The target was the DRBM domain of ribonuclease 3 from Leptospira borgpetersenii serovar Hardjo-bovis.

Target sequence: DYKTQLQEYSQKHFKTLPVYRMKGESGPDHSKMFQVSVRIRDQWEASGYGASKKIAEQNAAKELYIRIRR

Starting nanobody, numbered sequentially along the chain: QVQLVESGGGLVQAGGSLTLSCVASGRTFSIASMGWFRQAPGKEREFVAAIILVIGSTNYADSVKGRFTISRDDAKNTVYLQMNSLKPEETAVYYCAANGLIINITDPSKVDYWGQGTQVTVSS

Backbone model:
Amino acid sequence: DYKTQLQEYSQKHFKTLPVYRMKGESGPDHSKMFQVSVRIRDQWEASGYGASKKIAEQNAAKELYIRIRR
Amino acid sequence: QVQLVESGGGLVQAGGSLTLSCVASGRTFSIASMGWFRQAPGKEREFVAAIILVIGSTNYADSVKGRFTISRDDAKNTVYLQMNSLKPEETAVYYCAANGLIINITDPSKVDYWGQGTQVTVSS
Repeated sequence: DYKTQLQEYSQKHFKTLPVYRMKGESGPDHSKMFQVSVRIRDQWEASGYGASKKIAEQNAAKELYIRIRR
Repeated sequence: QVQLVESGGGLVQAGGSLTLSCVASGRTFSIASMGWFRQAPGKEREFVAAIILVIGSTNYADSVKGRFTISRDDAKNTVYLQMNSLKPEETAVYYCAANGLIINITDPSKVDYWGQGTQVTVSS
């Protein structure tokens, strides 16, 4: 949901797509936490965290979307 | 740009306690891990304690385990170091440290941002 919202906003306002990168992981094997960043051009960046890379990406998109809209 | 400002240092007698604070400001959303290092005169900066903010995982140097506690207050962008049963050899400048990744910051080379330090003097 937030990945789609961020994508639409980014294409409309910046004419580009958000870029996601895996930044790292930490914690025991059964309880890993993943860190993902999302960037739009060289202007906007946020991090997201989650128990899976997919969850971390959604949270990164949420964080950036909320900040961009402020 | 992230700024780290330490406070709470001072003079304390051996066996006493102090609480250090480190307030982060600026682009604080880019910080994922924080910690404390210290440097005594004529020695290299050494690891004391670290915390991975999002998961709360902590790590301590062997010399301080059981006496020092690192904690945080996310609402204030602040990390604390509670130091109990202080020894004269723990006299040093204590530095707050931060990194943008979810790692335990045990190596000074992994630090992205340093504070200016706060002096702790433990009298015998």

Every structure and outcome described here came from prediction, and none was measured.

The first variant was L101D+I102F, in the binder's CDR3. Leu101 had rested against the target's Lys23, while Ile102 lay across target residues Gly24, Glu25, Ser26, Met33, Gln35 and Tyr49 and made a backbone hydrogen bond to Gln35. The variant was inferior by the score, and its position on the target was uncertain. An aromatic ring may have fitted poorly in so closely surrounded a site, though either substitution could have been responsible.

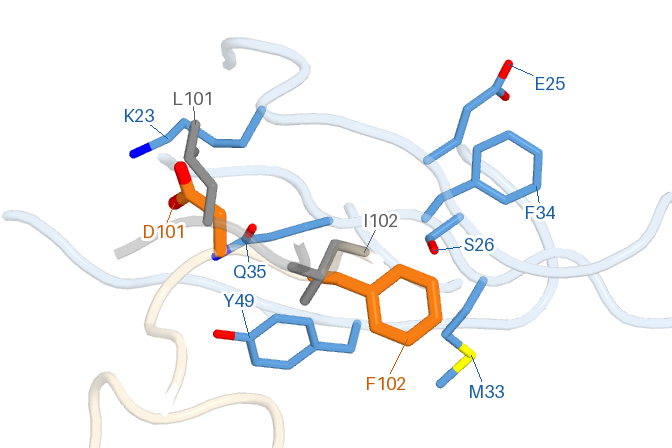
I102F and L101D near the target's Lys23, Met33, Gln35 and Tyr49, with old side chains gray, new ones orange and target residues blue. Only one of the repeated predictions is pictured each time, with dashes for its possible hydrogen bonds; the text follows the consensus of the predictions, so the two can differ.

V54I+I102F+N104R again replaced Ile102, together with Val54 in CDR2, which touched the target's Tyr49, and Asn104, which had no lasting contact. It proved inferior by the score and could not be placed reliably. The shared phenylalanine was a natural suspect, but was never tested alone.

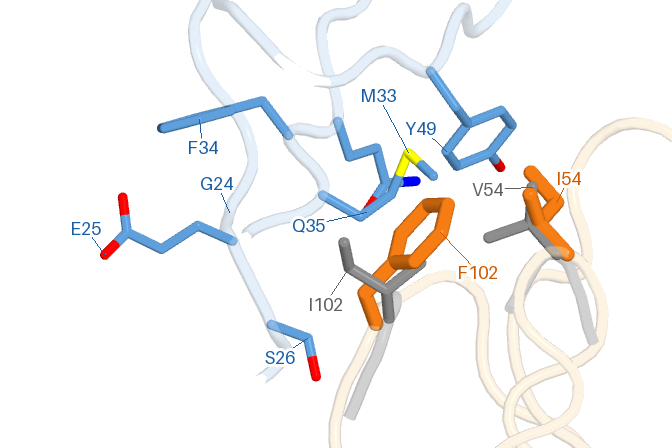
I102F and V54I overlaid on the earlier pose, near the target's Met33, Gln35 and Tyr49.

In A32T+I52V+G100D, Ala32 in CDR1 had grazed the target's Gln35 and Tyr49, Ile52 in CDR2 had grazed its Ser26, and Gly100 had bonded to its Gln35 through the backbone. By the score this was inferior to the start. With no dependable binding mode, the contacts offered no explanation.

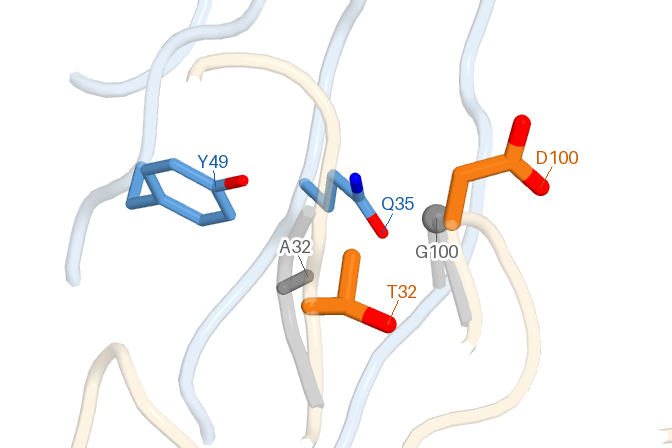
G100D and A32T overlaid on the earlier pose, beside the target's Gln35 and Tyr49.

F29I+L101W altered CDR1's Phe29, which leaned on Arg67 in a target helix, and Leu101, the neighbor of the target's Lys23. The result was inferior by the score, with the complex poorly defined. Losing the ring against arginine or adding bulk beside lysine might each have hurt.

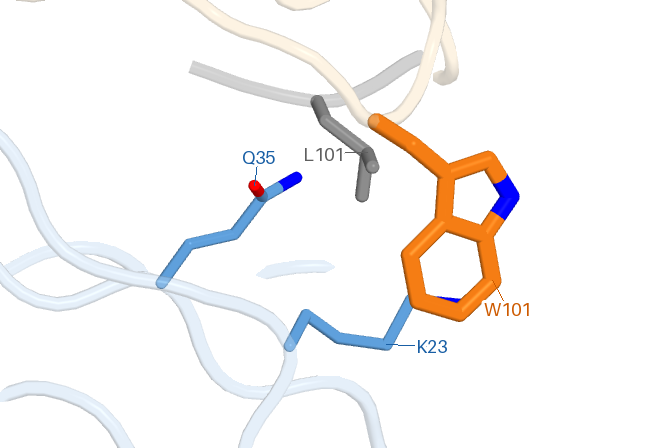
L101W overlaid on the earlier pose, near the target's Lys23 and Gln35.

L101S+I103S put serines on both sides of Ile102, replacing the leucine against the target's Lys23 and an isoleucine with no consistent partner. Superior by the score, it became the working design. Ser101 now hydrogen-bonded to the backbone of the target's Lys23, and Ser103 to that of its Glu25. Short hydroxyl side chains probably suited this strand because they could pair with exposed main-chain groups, as hydrocarbon side chains cannot.

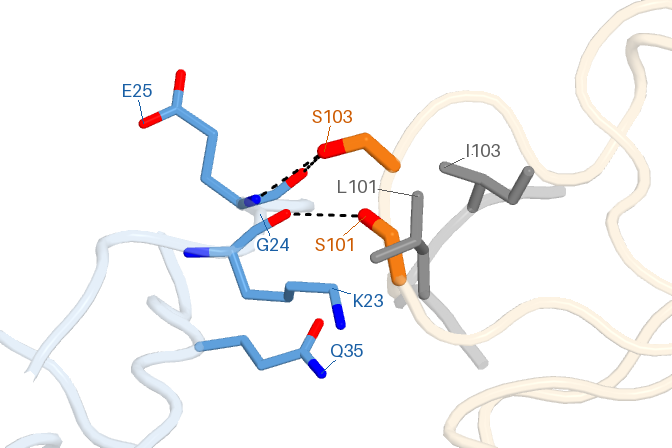
L101S and I103S alongside the target's Lys23, Gly24 and Glu25.

S33A+V54P+G100K changed Ser33 in CDR1, which had no regular target contact, Val54 against the target's Tyr49, and Gly100 with its backbone bond to the target's Gln35. This variant was superior by the score, and all three substitutions were carried forward. Ala33 remained uninvolved, Pro54 still met Tyr49, and Lys100 kept the backbone bond, so the contacts did not account for the gain. Adding proline and removing glycine may have stiffened the loops.

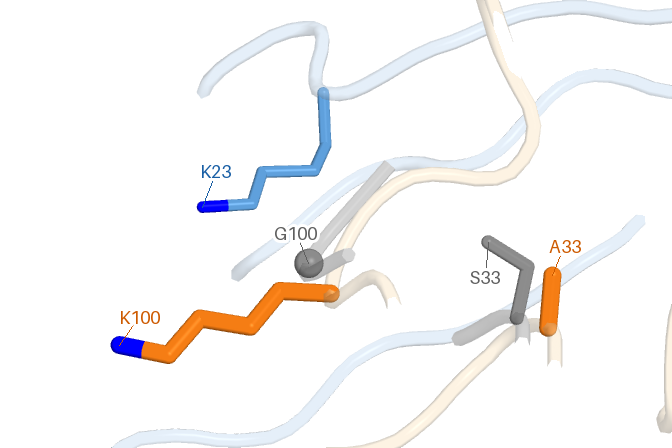
G100K and S33A, shown with the target's Lys23.

I55L exchanged the CDR2 isoleucine lying against the target's Met33 for its isomer. The score found it comparable, and the working design kept isoleucine. Leucine touched the same methionine, suggesting that the position of the branch mattered little.

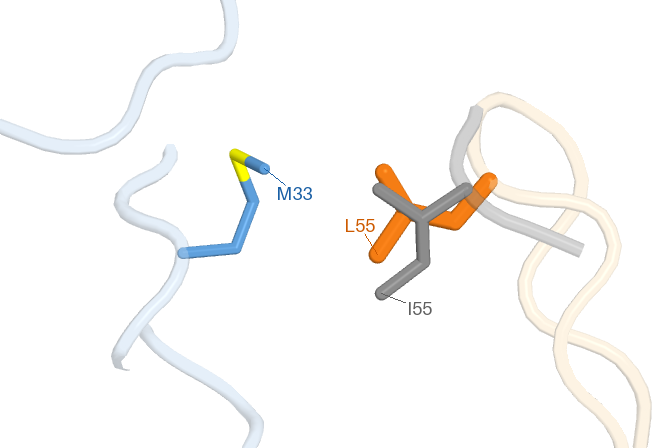
I55L beside the target's Met33.

F29Y+I102P added a hydroxyl to the ring facing the target's Arg67 and replaced Ile102, with its broad contact and its bond to the target's Gln35. It was markedly inferior by the score, and no trustworthy placement emerged. Proline lacks an amide hydrogen and restricts the backbone, so it could have disrupted both bond and fit, although the tyrosine could not be excluded.

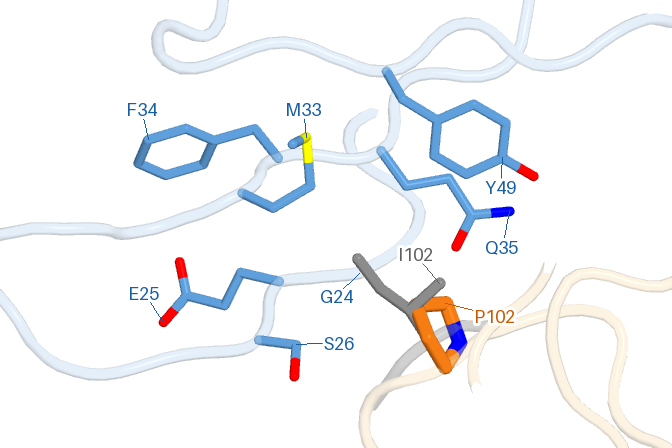
I102P overlaid on the earlier pose, among the target's Gly24, Glu25, Ser26, Met33, Gln35 and Tyr49.

I55N put a small amide in place of the isoleucine touching the target's Met33. It came out superior by the score and joined the working design. Asn55 maintained that contact, and the binder's Pro54 now reached Met33 as well. A compact, neutral polar residue may have let CDR2 settle closer to the methionine.

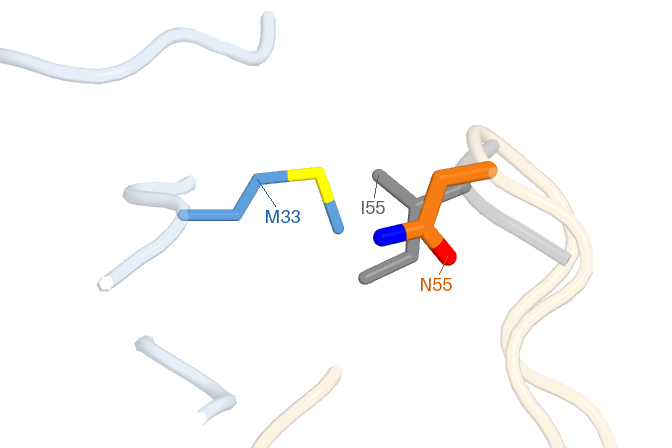
I55N next to the target's Met33.

S101N+I102L replaced the serine bonded to the target's Lys23 backbone and the central isoleucine. By the score it was far inferior. Asn101 lost the hydrogen bond and only brushed Lys23 and Gln35 on the target. Leu102 retained most of the isoleucine's contacts, including the backbone bond, but lost the target's Gly24. Both changes plausibly loosened the hold on that strand.

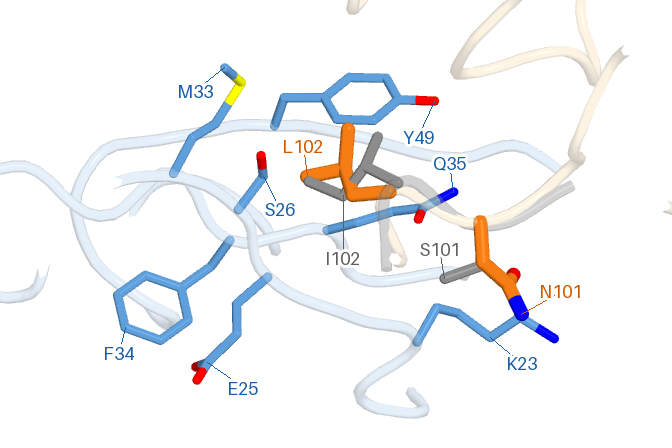
I102L and S101N near the target's Lys23, Glu25, Met33, Gln35 and Tyr49.

I52M+S103G changed Ile52, then in light contact with the target's Ser26 and Met33, and Ser103, which bonded to the backbone of its Glu25. The pair was strongly inferior by the score. Neither new residue held a persistent contact. Glycine removed the hydroxyl and probably made the loop more mobile, but methionine may have shared in the loss.

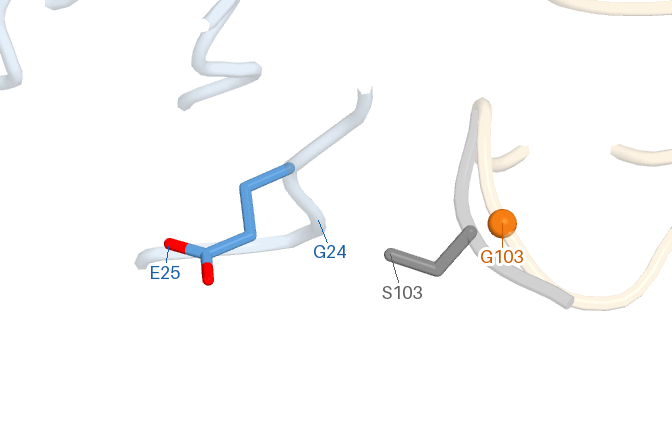
S103G beside the target's Gly24 and Glu25.

N55E placed a longer, charged side chain where asparagine met the target's Met33. The score ranked it far inferior. Glu55 still touched Met33, but the binder's Pro54 no longer did. Since isoleucine, leucine and asparagine had all been tolerated, the likely trouble was charge or extra length beside a nonpolar side chain.

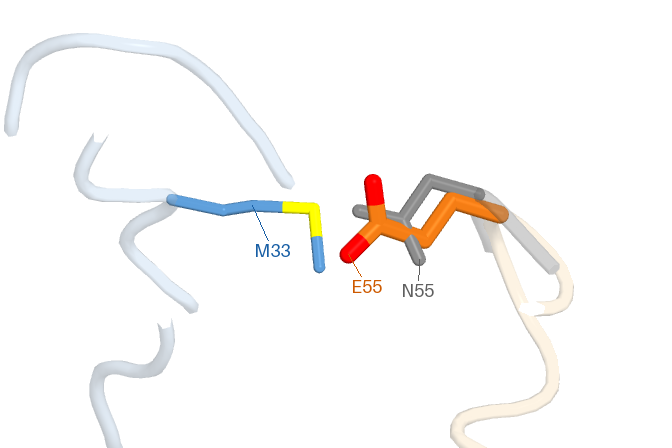
N55E next to the target's Met33.

S101A removed only the hydroxyl of the serine bonded to the target's Lys23 backbone. That left the variant inferior by the score by a wide margin. Ala101 made just glancing contact with the target's Lys23 and Gln35. This was the cleanest evidence that the hydrogen bond mattered and that small size alone was not enough.

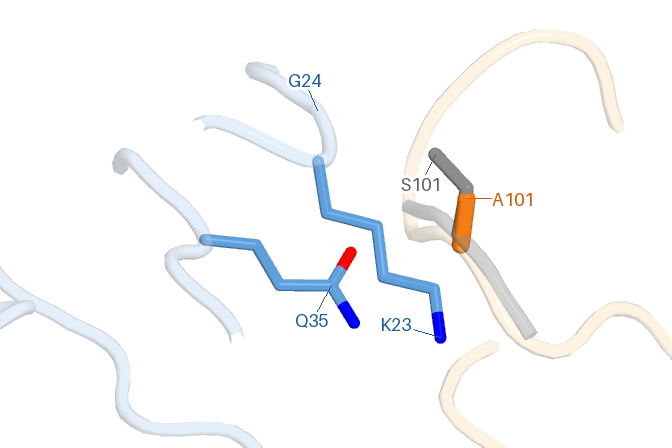
S101A near the target's Lys23, Gly24 and Gln35.

A32G+K100L+S101G altered Ala32, by now seated against the target's Tyr49, along with Lys100 and Ser101, bonded to its Gln35 and Lys23 respectively. It was greatly inferior by the score, and its orientation on the target was unresolved. The missing hydroxyl may have sufficed, given S101A, and the glycines could also have slackened both loops.

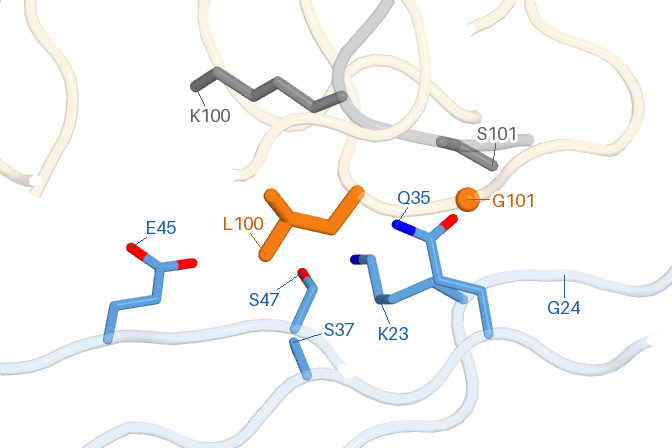
S101G and K100L, with the target's Lys23, Gln35, Glu45 and Ser47.

I52K introduced a positive charge where isoleucine skimmed the target's Ser26 and Met33. By the score, the outcome was much inferior. Lys52 pressed against Ser26 but lost Met33, and the firmer contact did not explain the decline. Isoleucine may have been supporting the binder's own loops, a role poorly suited to a long, charged side chain.

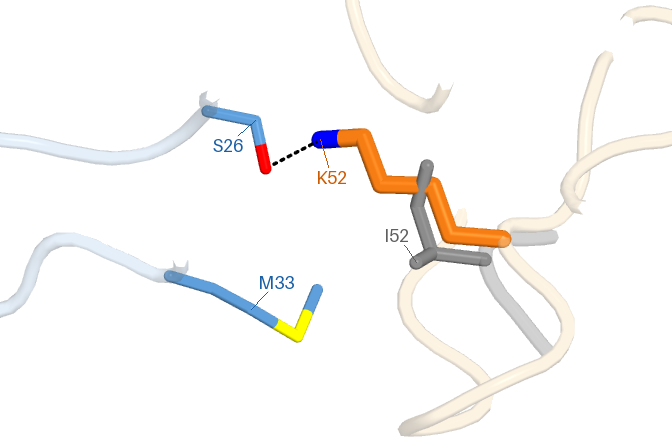
I52K beside the target's Ser26 and Met33.

S101D+I102L+S103G replaced the central isoleucine and both serines that bonded to the target's backbone at Lys23 and Glu25. This variant was far inferior by the score. Asp101 lay against Lys23 and formed a salt bridge with it, Leu102 reproduced the isoleucine's contacts, and Gly103 hardly reached Glu25. An ion pair with a flexible lysine apparently could not make up for the lost bonds to the main chain.

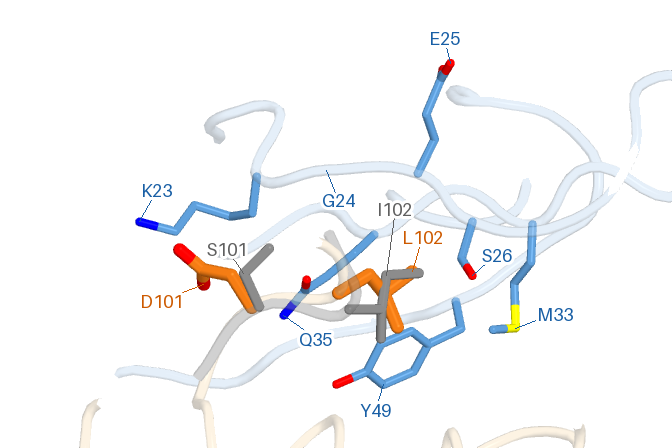
I102L and S101D near the target's Lys23, Gly24, Glu25, Met33, Gln35 and Tyr49.

The best design overall carried S33A+V54P+I55N+G100K+L101S+I103S. It was far superior to the start by the score, and its interface was predicted with confidence.

Final sequence: QVQLVESGGGLVQAGGSLTLSCVASGRTFSIAAMGWFRQAPGKEREFVAAIILPNGSTNYADSVKGRFTISRDDAKNTVYLQMNSLKPEETAVYYCAANKSISNITDPSKVDYWGQGTQVTVSS

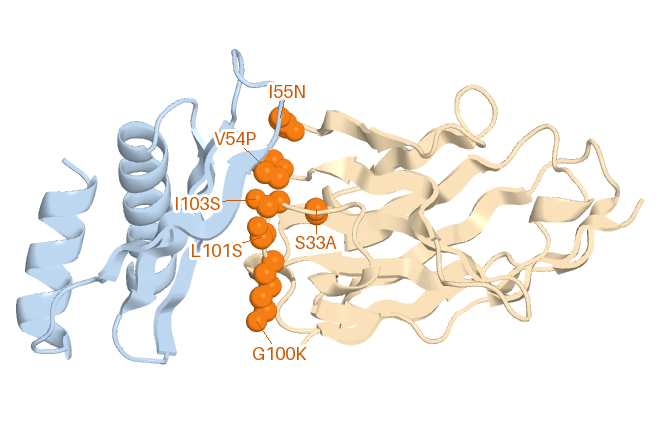
The final complex, with the target pale blue, the binder pale orange and side chains differing from the start as orange spheres.

Above all, the predictions favored a CDR3 fitted to the target's strands. Ile102 covered the patch formed by the target's Gly24 to Ser26, Met33, Gln35 and Tyr49, and the backbones of Lys100 and Ile102 bonded to Gln35. On either side, Ser101 and Ser103 supplied small hydroxyl side chains for the target's main chain at Lys23 and Glu25. Around this core, the preferred design had compact Pro54 and neutral Asn55 against the target's Met33, Ala32 and Pro54 against its Tyr49, and aromatic Phe29 against its Arg67.

The clearest things to avoid, on these predictions, were losing the hydroxyl at binder position 101 and placing glutamate at 55 or lysine at 52. Variants with phenylalanine, proline or leucine at 102, or glycine at 103, also fared worse, although those substitutions were only seen alongside others.